# Tuning a minibinder against the Inhibitor I9 domain of Cerevisin

The target is the Inhibitor I9 domain of Cerevisin: RYIIVFKRGAPQEEIDFHKENVQQAQLQSVENLSAEDAFFISTKDTSLSTSEAGGIQDSFNIDNLFSGYIGYFTQEIVDLIRQNPLVDFVERDSIVE

The starting minibinder is: SIDYAAIFKKFVRESGLSEDSAIRIFVRFIAATEDMSEEEFEQKFDFYYNKYRRIALAELARQQ

A model of the two together, with the target as the first chain:
């Protein structure tokens, strides 16, 4: 599971567009995976997975301090998210806890 | 609703981390508690808050 945090002051319209693009790109990325890909193994072993394709699961907005989203993504999509100029950082979160 | 902004300010104060360093840890606390009811959150607050506070204190020690 990954946690994405936006730069402070990122415009909400651009944030919304980014999240829509991420969701669509994730669906396409998963369609290109083999059935035995590590992505499916890691998401099937978690009780928090809500979809085989993954994607954005939850969003947060903490007043004007910071905002972001949480989800399950292929490494391909994580790399694209890290490059987006709206994104401050990406954190990997283990669900085992 | 849960006042994560107030909790975050307390977390920064108690951990001694910069805001940027504290955010990196605190988002895991949000992820662990975001789907809880207010009642469940109150019951489990000490457990989850102190878990990530201890992680933050360890991070501060590593930076020094």
């Amino acid at each position: 599971r990954y946690i994405i945090v936006f730069k402070r002051g990122a415009p909400q319209e651009e944030i919304d567009f980014h999240k829509e693009n991420v969701q669509q790109a994730q669906l396409q990325s998963v369609e290109n995976l083999s059935a035995e890909d590590a992505f499916f193994i890691s998401t099937k072993d978690t009780s928090l997975s809500t979809s085989e394709a993954g994607g954005i699961q939850d969003s947060f907005n903490i007043d004007n301090l910071f905002s972001g989203y949480i989800g399950y993504f292929t490494q391909e999509i994580v790399d694209l998210i890290r490059q987006n100029p709206l994104v401050d950082f990406v954190e990997r979160d283990s669900i085992v806890e | 609703s849960i006042d994560y902004a107030a909790i975050f300010k307390k977390f920064v104060r108690e951990s001694g981390l910069s805001e940027d360093s504290a955010i990196r840890i605190f988002v895991r606390f949000i992820a662990a508690t975001e789907d809880m009811s207010e009642e469940e959150f109150e019951q489990k607050f000490d457990f989850y808050y102190n878990k990530y506070r201890r992680i933050a204190l360890a991070e501060l020690a590593r930076q020094q």

All structures and changes in binding described here are computed, and none has been confirmed by measurement.

## 1. F8->V and V27->N

Is complex formation favoured or disfavoured by F8->V with V27->N? Strongly disfavoured, the prediction says, so the starting design remains our reference. F8, in helix 1, rests on target L65 and F66, while V27, in helix 2, meets target I3, F60 and F66. The variant has no reliable placement, plausibly because a smaller side chain and a polar one cover this greasy surface poorly.

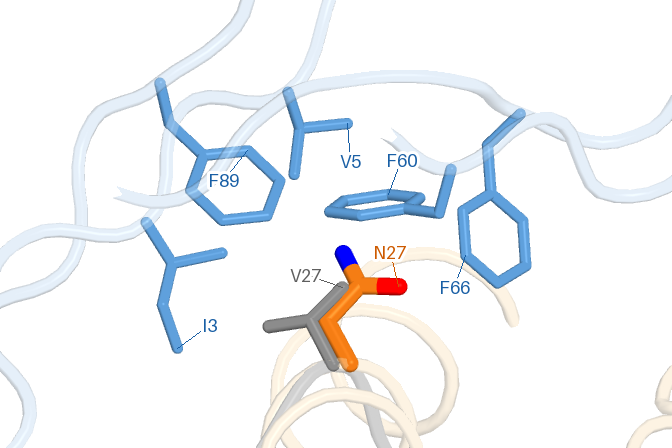
V27->N overlaid on the earlier pose, with the old side chain gray, the new one orange, and target residues including I3, F60 and F66 blue. Each close-up shows one of several predicted models, with close polar atoms joined by dashes; the text counts only contacts that most of the models share.

## 2. R24->E and A31->F

Is it correct to say that R24->E with A31->F outperforms the reference? No, predicted binding is far weaker. On helix 2, R24 forms a salt bridge with target E91, which glutamate would likely repel. Phenylalanine may also crowd the spot where A31 grazes target I3 and I70, but no dependable pose emerges to check either idea.

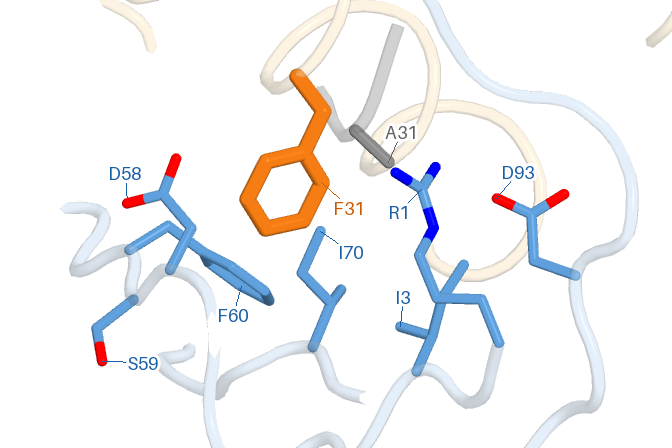
A31->F among target residues including R1, I3, I70 and D93.

## 3. R28->H and D35->R

If a variant with R28->H and D35->R were built, would it beat the reference? Most likely, yes, and it becomes the new reference. H28, in helix 2, trades arginine's salt bridge to target E91 for a hydrogen bond and settles against target I3 and D93. In the following loop, D35 had no stable partner, whereas R35 bonds to the backbone of target Q57 and pairs with D58. Either replacement could supply the gain.

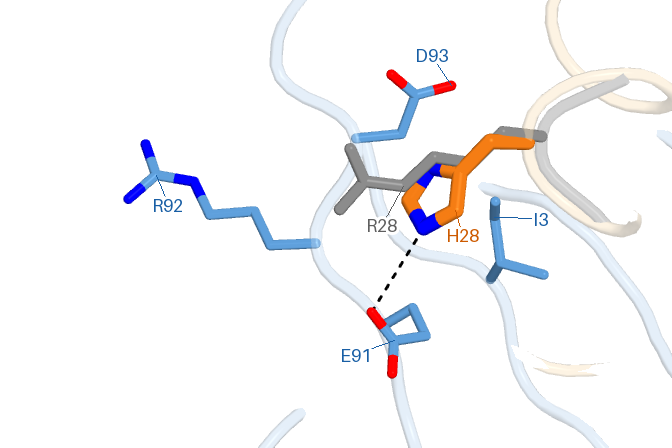
R28->H beside target I3, E91, R92 and D93.

## 4. R24->K and R35->D

Do R24->K and R35->D do anything to binding at all? Not really: the prediction is neutral, and the reference stays. K24 still touches target F89 but drops the bridge to E91, while D35 lets go of target Q57 and D58. Both salt bridges seem dispensable here, hinting that H28 mattered more in the previous variant.

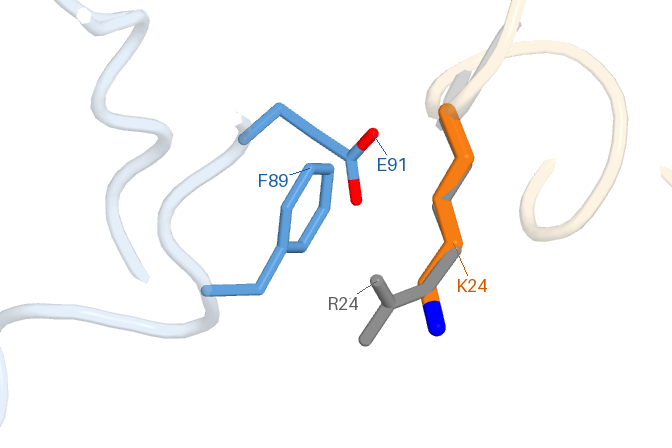
R24->K beside target F89 and E91.

## 5. Y4->Q and R24->W

Suppose Y4->Q and R24->W were introduced. What would happen to binding? It would probably weaken. Q4, in helix 1, still meets target I62, though without an aromatic ring. W24 lies against target F89 and E91 but cannot form a salt bridge, and binder H28 slips off target D93. Poorer packing at either site could be responsible.

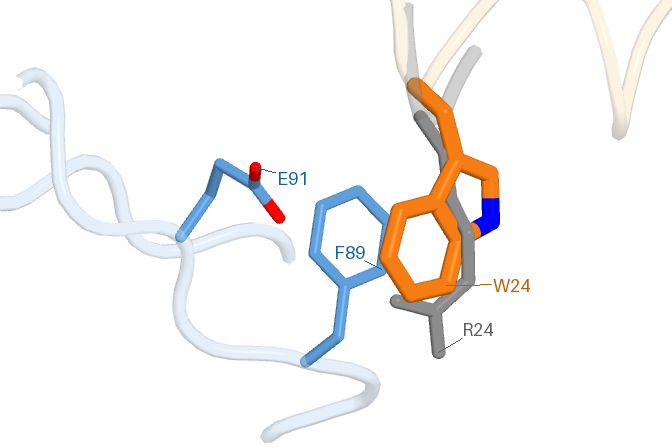
R24->W with target F89 and E91.

## 6. Y4->R and I30->R

Do Y4->R and I30->R favour or disfavour the complex? They are predicted to disfavour it heavily. R4 only brushes target I62. In helix 2, I30 nestles against target F60, I62 and F66, which R30 abandons to pair with target D58. That salt bridge, and another from binder E34 to target R1, apparently cannot repay the lost hydrophobic contact.

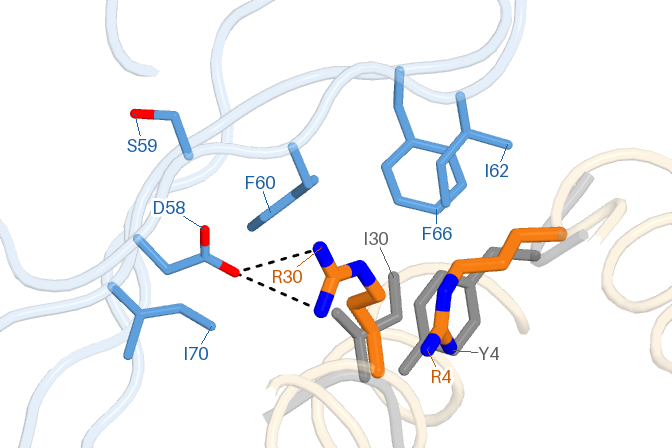
I30->R and Y4->R near target D58, F60, I62 and F66.

## 7. I30->W and E34->F

Is it fair to say that I30->W with E34->F outperforms the reference? No, it is predicted to fall far behind. The binder sits differently, and neither new ring keeps the old contacts, I30's with the hydrophobic patch or loop residue E34's with target D58. Tryptophan may simply be too large here.

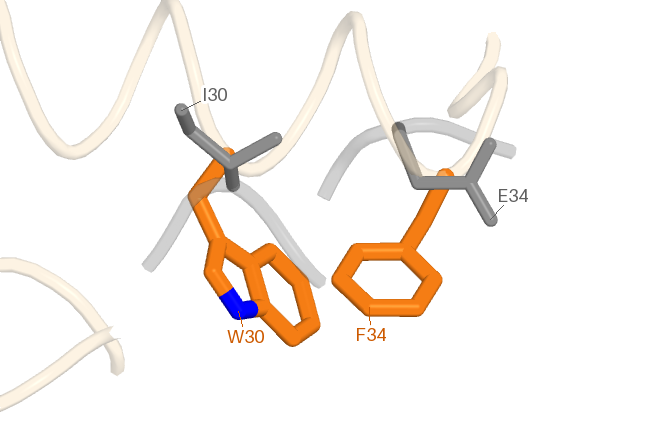
I30->W and E34->F, with the old binder laid onto the new pose.

## 8. A5->T and H28->R

Would a variant carrying A5->T and H28->R beat the reference? Probably not; it would fall short. In helix 1, T5 presses on target D63, which alanine only grazed. R28 regains its bridge to target E91 but gives up histidine's packing against target I3 and D93. That packing may be worth more than the charge pair, although T5 could share the blame.

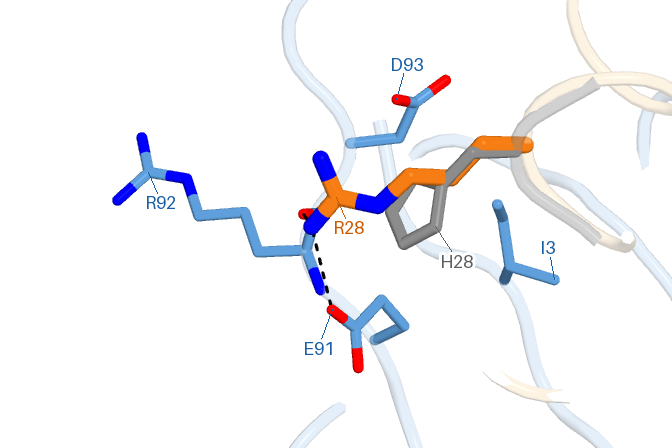
H28->R beside target I3, E91, R92 and D93.

## 9. V27->I and H28->G

Does V27->I with H28->G affect binding at all? Yes, it is expected to weaken it. I27 keeps valine's partners and adds target V5, F89 and E91, while G28 loses nearly everything histidine touched. Glycine can also destabilise a helix, so it may mask any benefit from isoleucine.

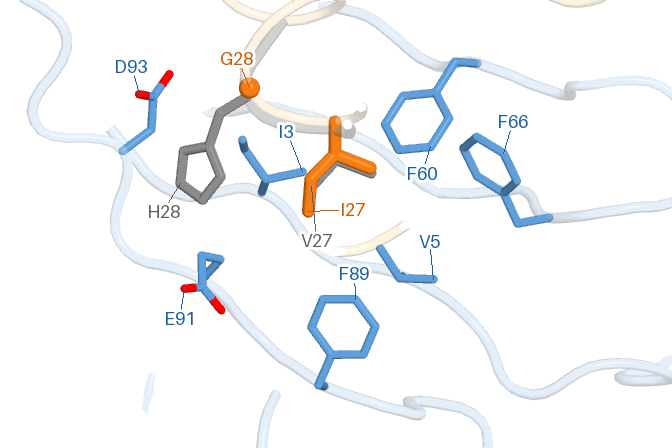
V27->I and H28->G facing target I3, F60, F66, E91 and D93.

## 10. I23->V and R35->K

What would happen to binding with I23->V and R35->K? Probably little change, so neither is kept. V23, in helix 2, reaches target F66 and F89 just as isoleucine does. K35 loses the bridge to target D58 and hardly reaches Q57, again suggesting that this reference can spare the arginine.

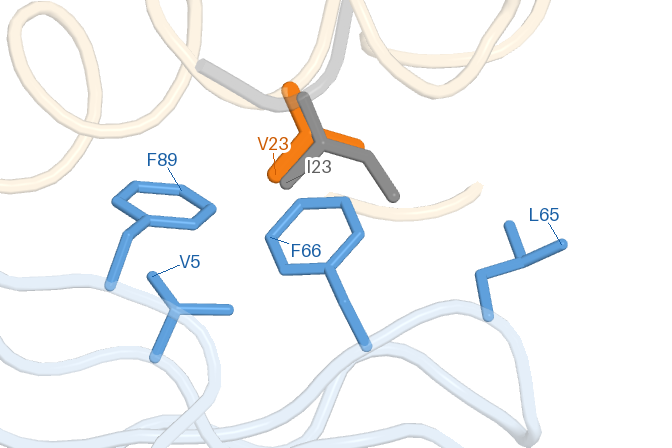
I23->V near target V5, L65, F66 and F89.

## 11. E34->I and R35->G

Is complex formation helped or hindered by E34->I with R35->G? Hindered, according to the prediction. The pose changes, and these loop positions release target Q57 and D58. Since aspartate and lysine were tolerated at 35, glycine's flexibility is one suspect, but the replacements are not separated here.

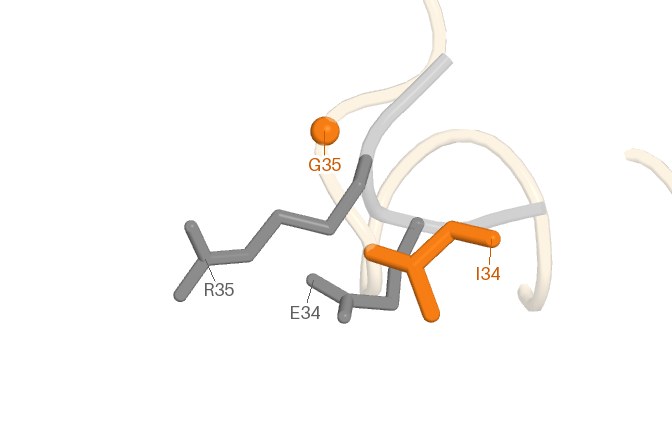
E34->I and R35->G, with the old binder superimposed on the new pose.

## 12. V27->T and A32->E

Can we say that V27->T with A32->E outperforms the reference? No, it is predicted to underperform. T27 keeps valine's shape and contacts but brings a hydroxyl to target I3, F60 and F66, where shedding water is probably costly. E32, in helix 2, only skims target R1 and V96, and binder H28 loses its packing with target D93.

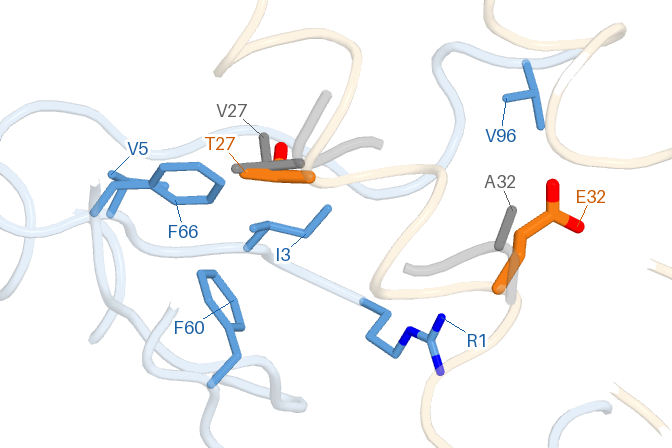
V27->T and A32->E with target R1, I3, F60, F66 and V96.

## 13. E34->I and E39->K

Assuming a variant with E34->I and E39->K were built, would it beat the reference? Most likely, yes, and both replacements are carried forward. I34 touches target D58 without glutamate's like charge, while binder A31 now packs against target I70 and binder R35 against D58. Relief of repulsion is a plausible cause, perhaps needing a loop without glycine, given variant 11. K39, in helix 3, has no lasting contact but could contribute through overall charge.

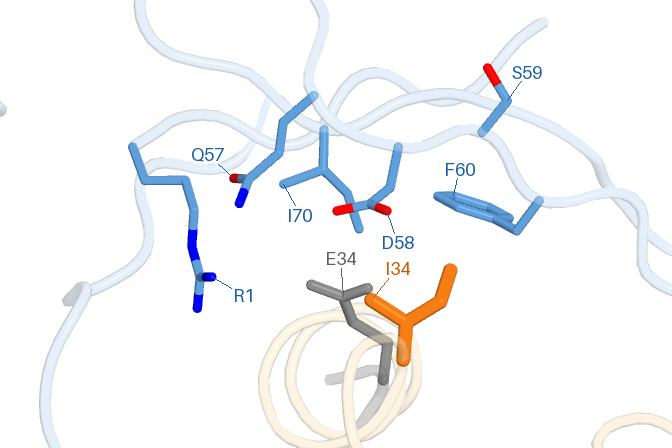
E34->I near target Q57, D58, F60 and I70.

## 14. F8->L and F47->Y

Do F8->L and F47->Y make any difference? Yes, predicted binding drops sharply. L8 loses phenylalanine's hold on target L65 and F66, and the binder shifts position. Residue 47, in helix 3, makes no steady contact either way, so the missing ring at 8 is the likelier cause, though Y47 could disturb the fold.

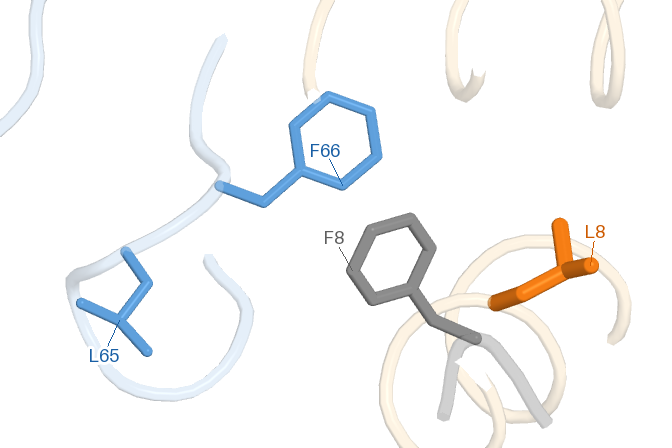
F8->L beside target L65 and F66.

## 15. A5->G and Y48->Q

Suppose the binder carried A5->G and Y48->Q. How would binding respond? Probably very little, and the reference stands. G5 gives up alanine's contact with target D63, and Q48, in helix 3, loses a glancing touch on target E97. Both contacts appear peripheral.

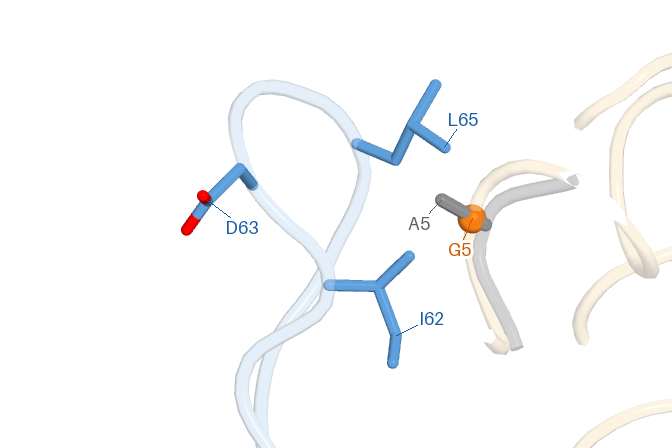
A5->G near target I62, D63 and L65.

## 16. R24->I and V27->W

Is the complex favoured or disfavoured by R24->I with V27->W? Greatly disfavoured, as modelled. I24 leaves target F89 and E91, and W27 reaches them at the expense of target F60 and F66. Binder I23 and F26 lose packing too, despite new salt bridges elsewhere, suggesting that the large ring pries helix 2 off its seat.

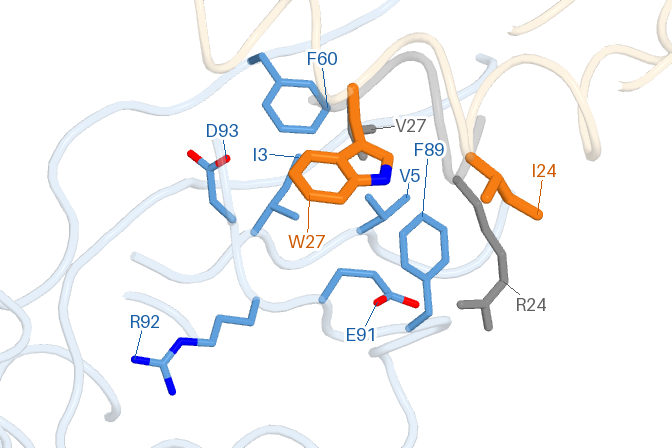
V27->W and R24->I with target I3, F60, F89 and E91.

## 17. Y4->F and R24->K

Is it true that Y4->F with R24->K outperforms the reference? No, predicted performance is on par, so nothing is carried over. F4 still leans on target I62, implying that tyrosine's hydroxyl is optional. K24 again holds target F89 without bridging to E91.

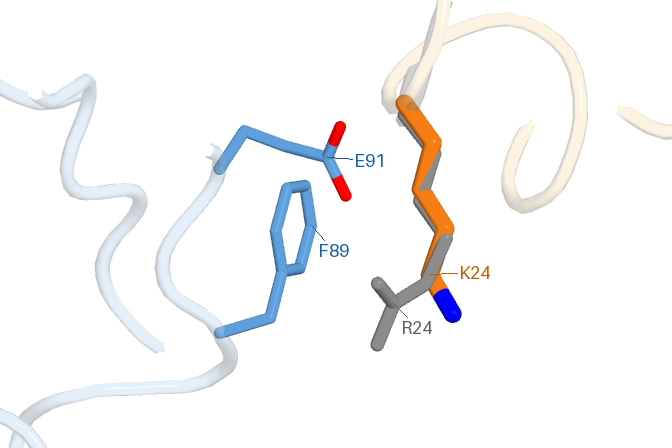
R24->K next to target F89 and E91.

## 18. R24->M and V27->L

If built, would a variant with R24->M and V27->L beat the reference? Probably not; it would fall far short. No convincing pose is found, so contacts cannot explain the result. Methionine removes the charge facing target E91, and leucine may fit poorly where the compact valine meets target I3, F60 and F66.

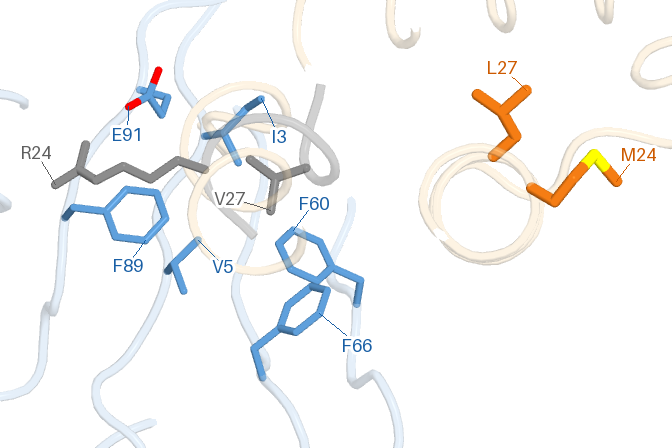
V27->L and R24->M overlaid on the earlier pose, near target I3, F60, F66, F89 and E91.

## 19. I30->V and R35->T

What would I30->V with R35->T do to binding? It would probably weaken it a great deal. V30 retains target F60 but no longer reaches I62 or F66, and T35 keeps only a faint touch on target D58. Earlier tolerance at 35 points toward the shortened residue 30, although R35 may matter more beside I34.

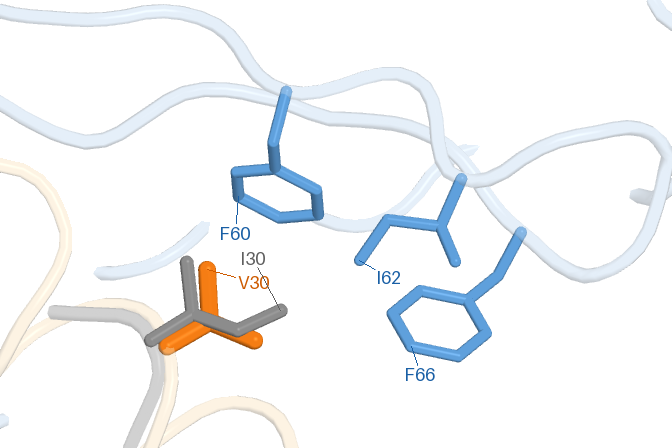
I30->V facing target F60, I62 and F66.

## What this target wants

The best design is variant 13, which carries R28->H, E34->I, D35->R and E39->K and is predicted to bind far better than the start, with a confidently modelled interface: SIDYAAIFKKFVRESGLSEDSAIRIFVHFIAATIRMSEKEFEQKFDFYYNKYRRIALAELARQQ

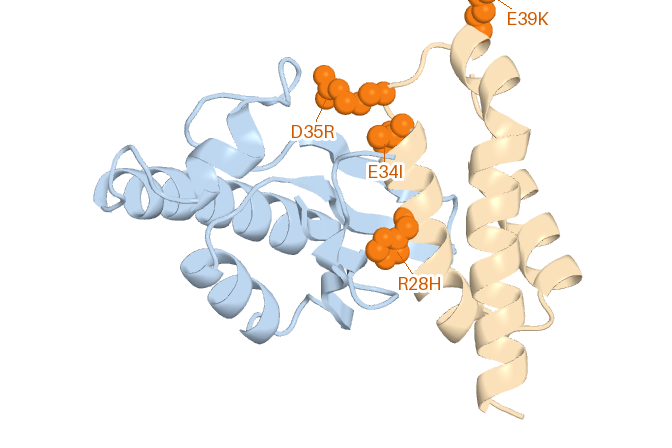
The final complex, with the target pale blue, the binder pale orange, and side chains that differ from the start as orange spheres.

The predictions favour closely fitted hydrophobic side chains over target I3, F60, I62, L65 and F66. On the binder, that means an aromatic ring at 8, a compact valine at 27 and isoleucine's reach at 30, supported by I23 and F26. Because replacements came in pairs, these individual preferences are inferences.

Around that core, they favour histidine at 28 against target I3, E91 and D93, and a nonpolar residue at 34 with arginine at 35 beside target D58. Position 24 accepts arginine or lysine, position 4 accepts tyrosine or phenylalanine, and 5 and 48 appear forgiving.

They argue against polar or bulky side chains at 27 and 30, smaller ones at 8 and 30, a large ring at 31, glycine at 28 or 35, and acidic residues at 24 and 34, which face the target's own negative charges.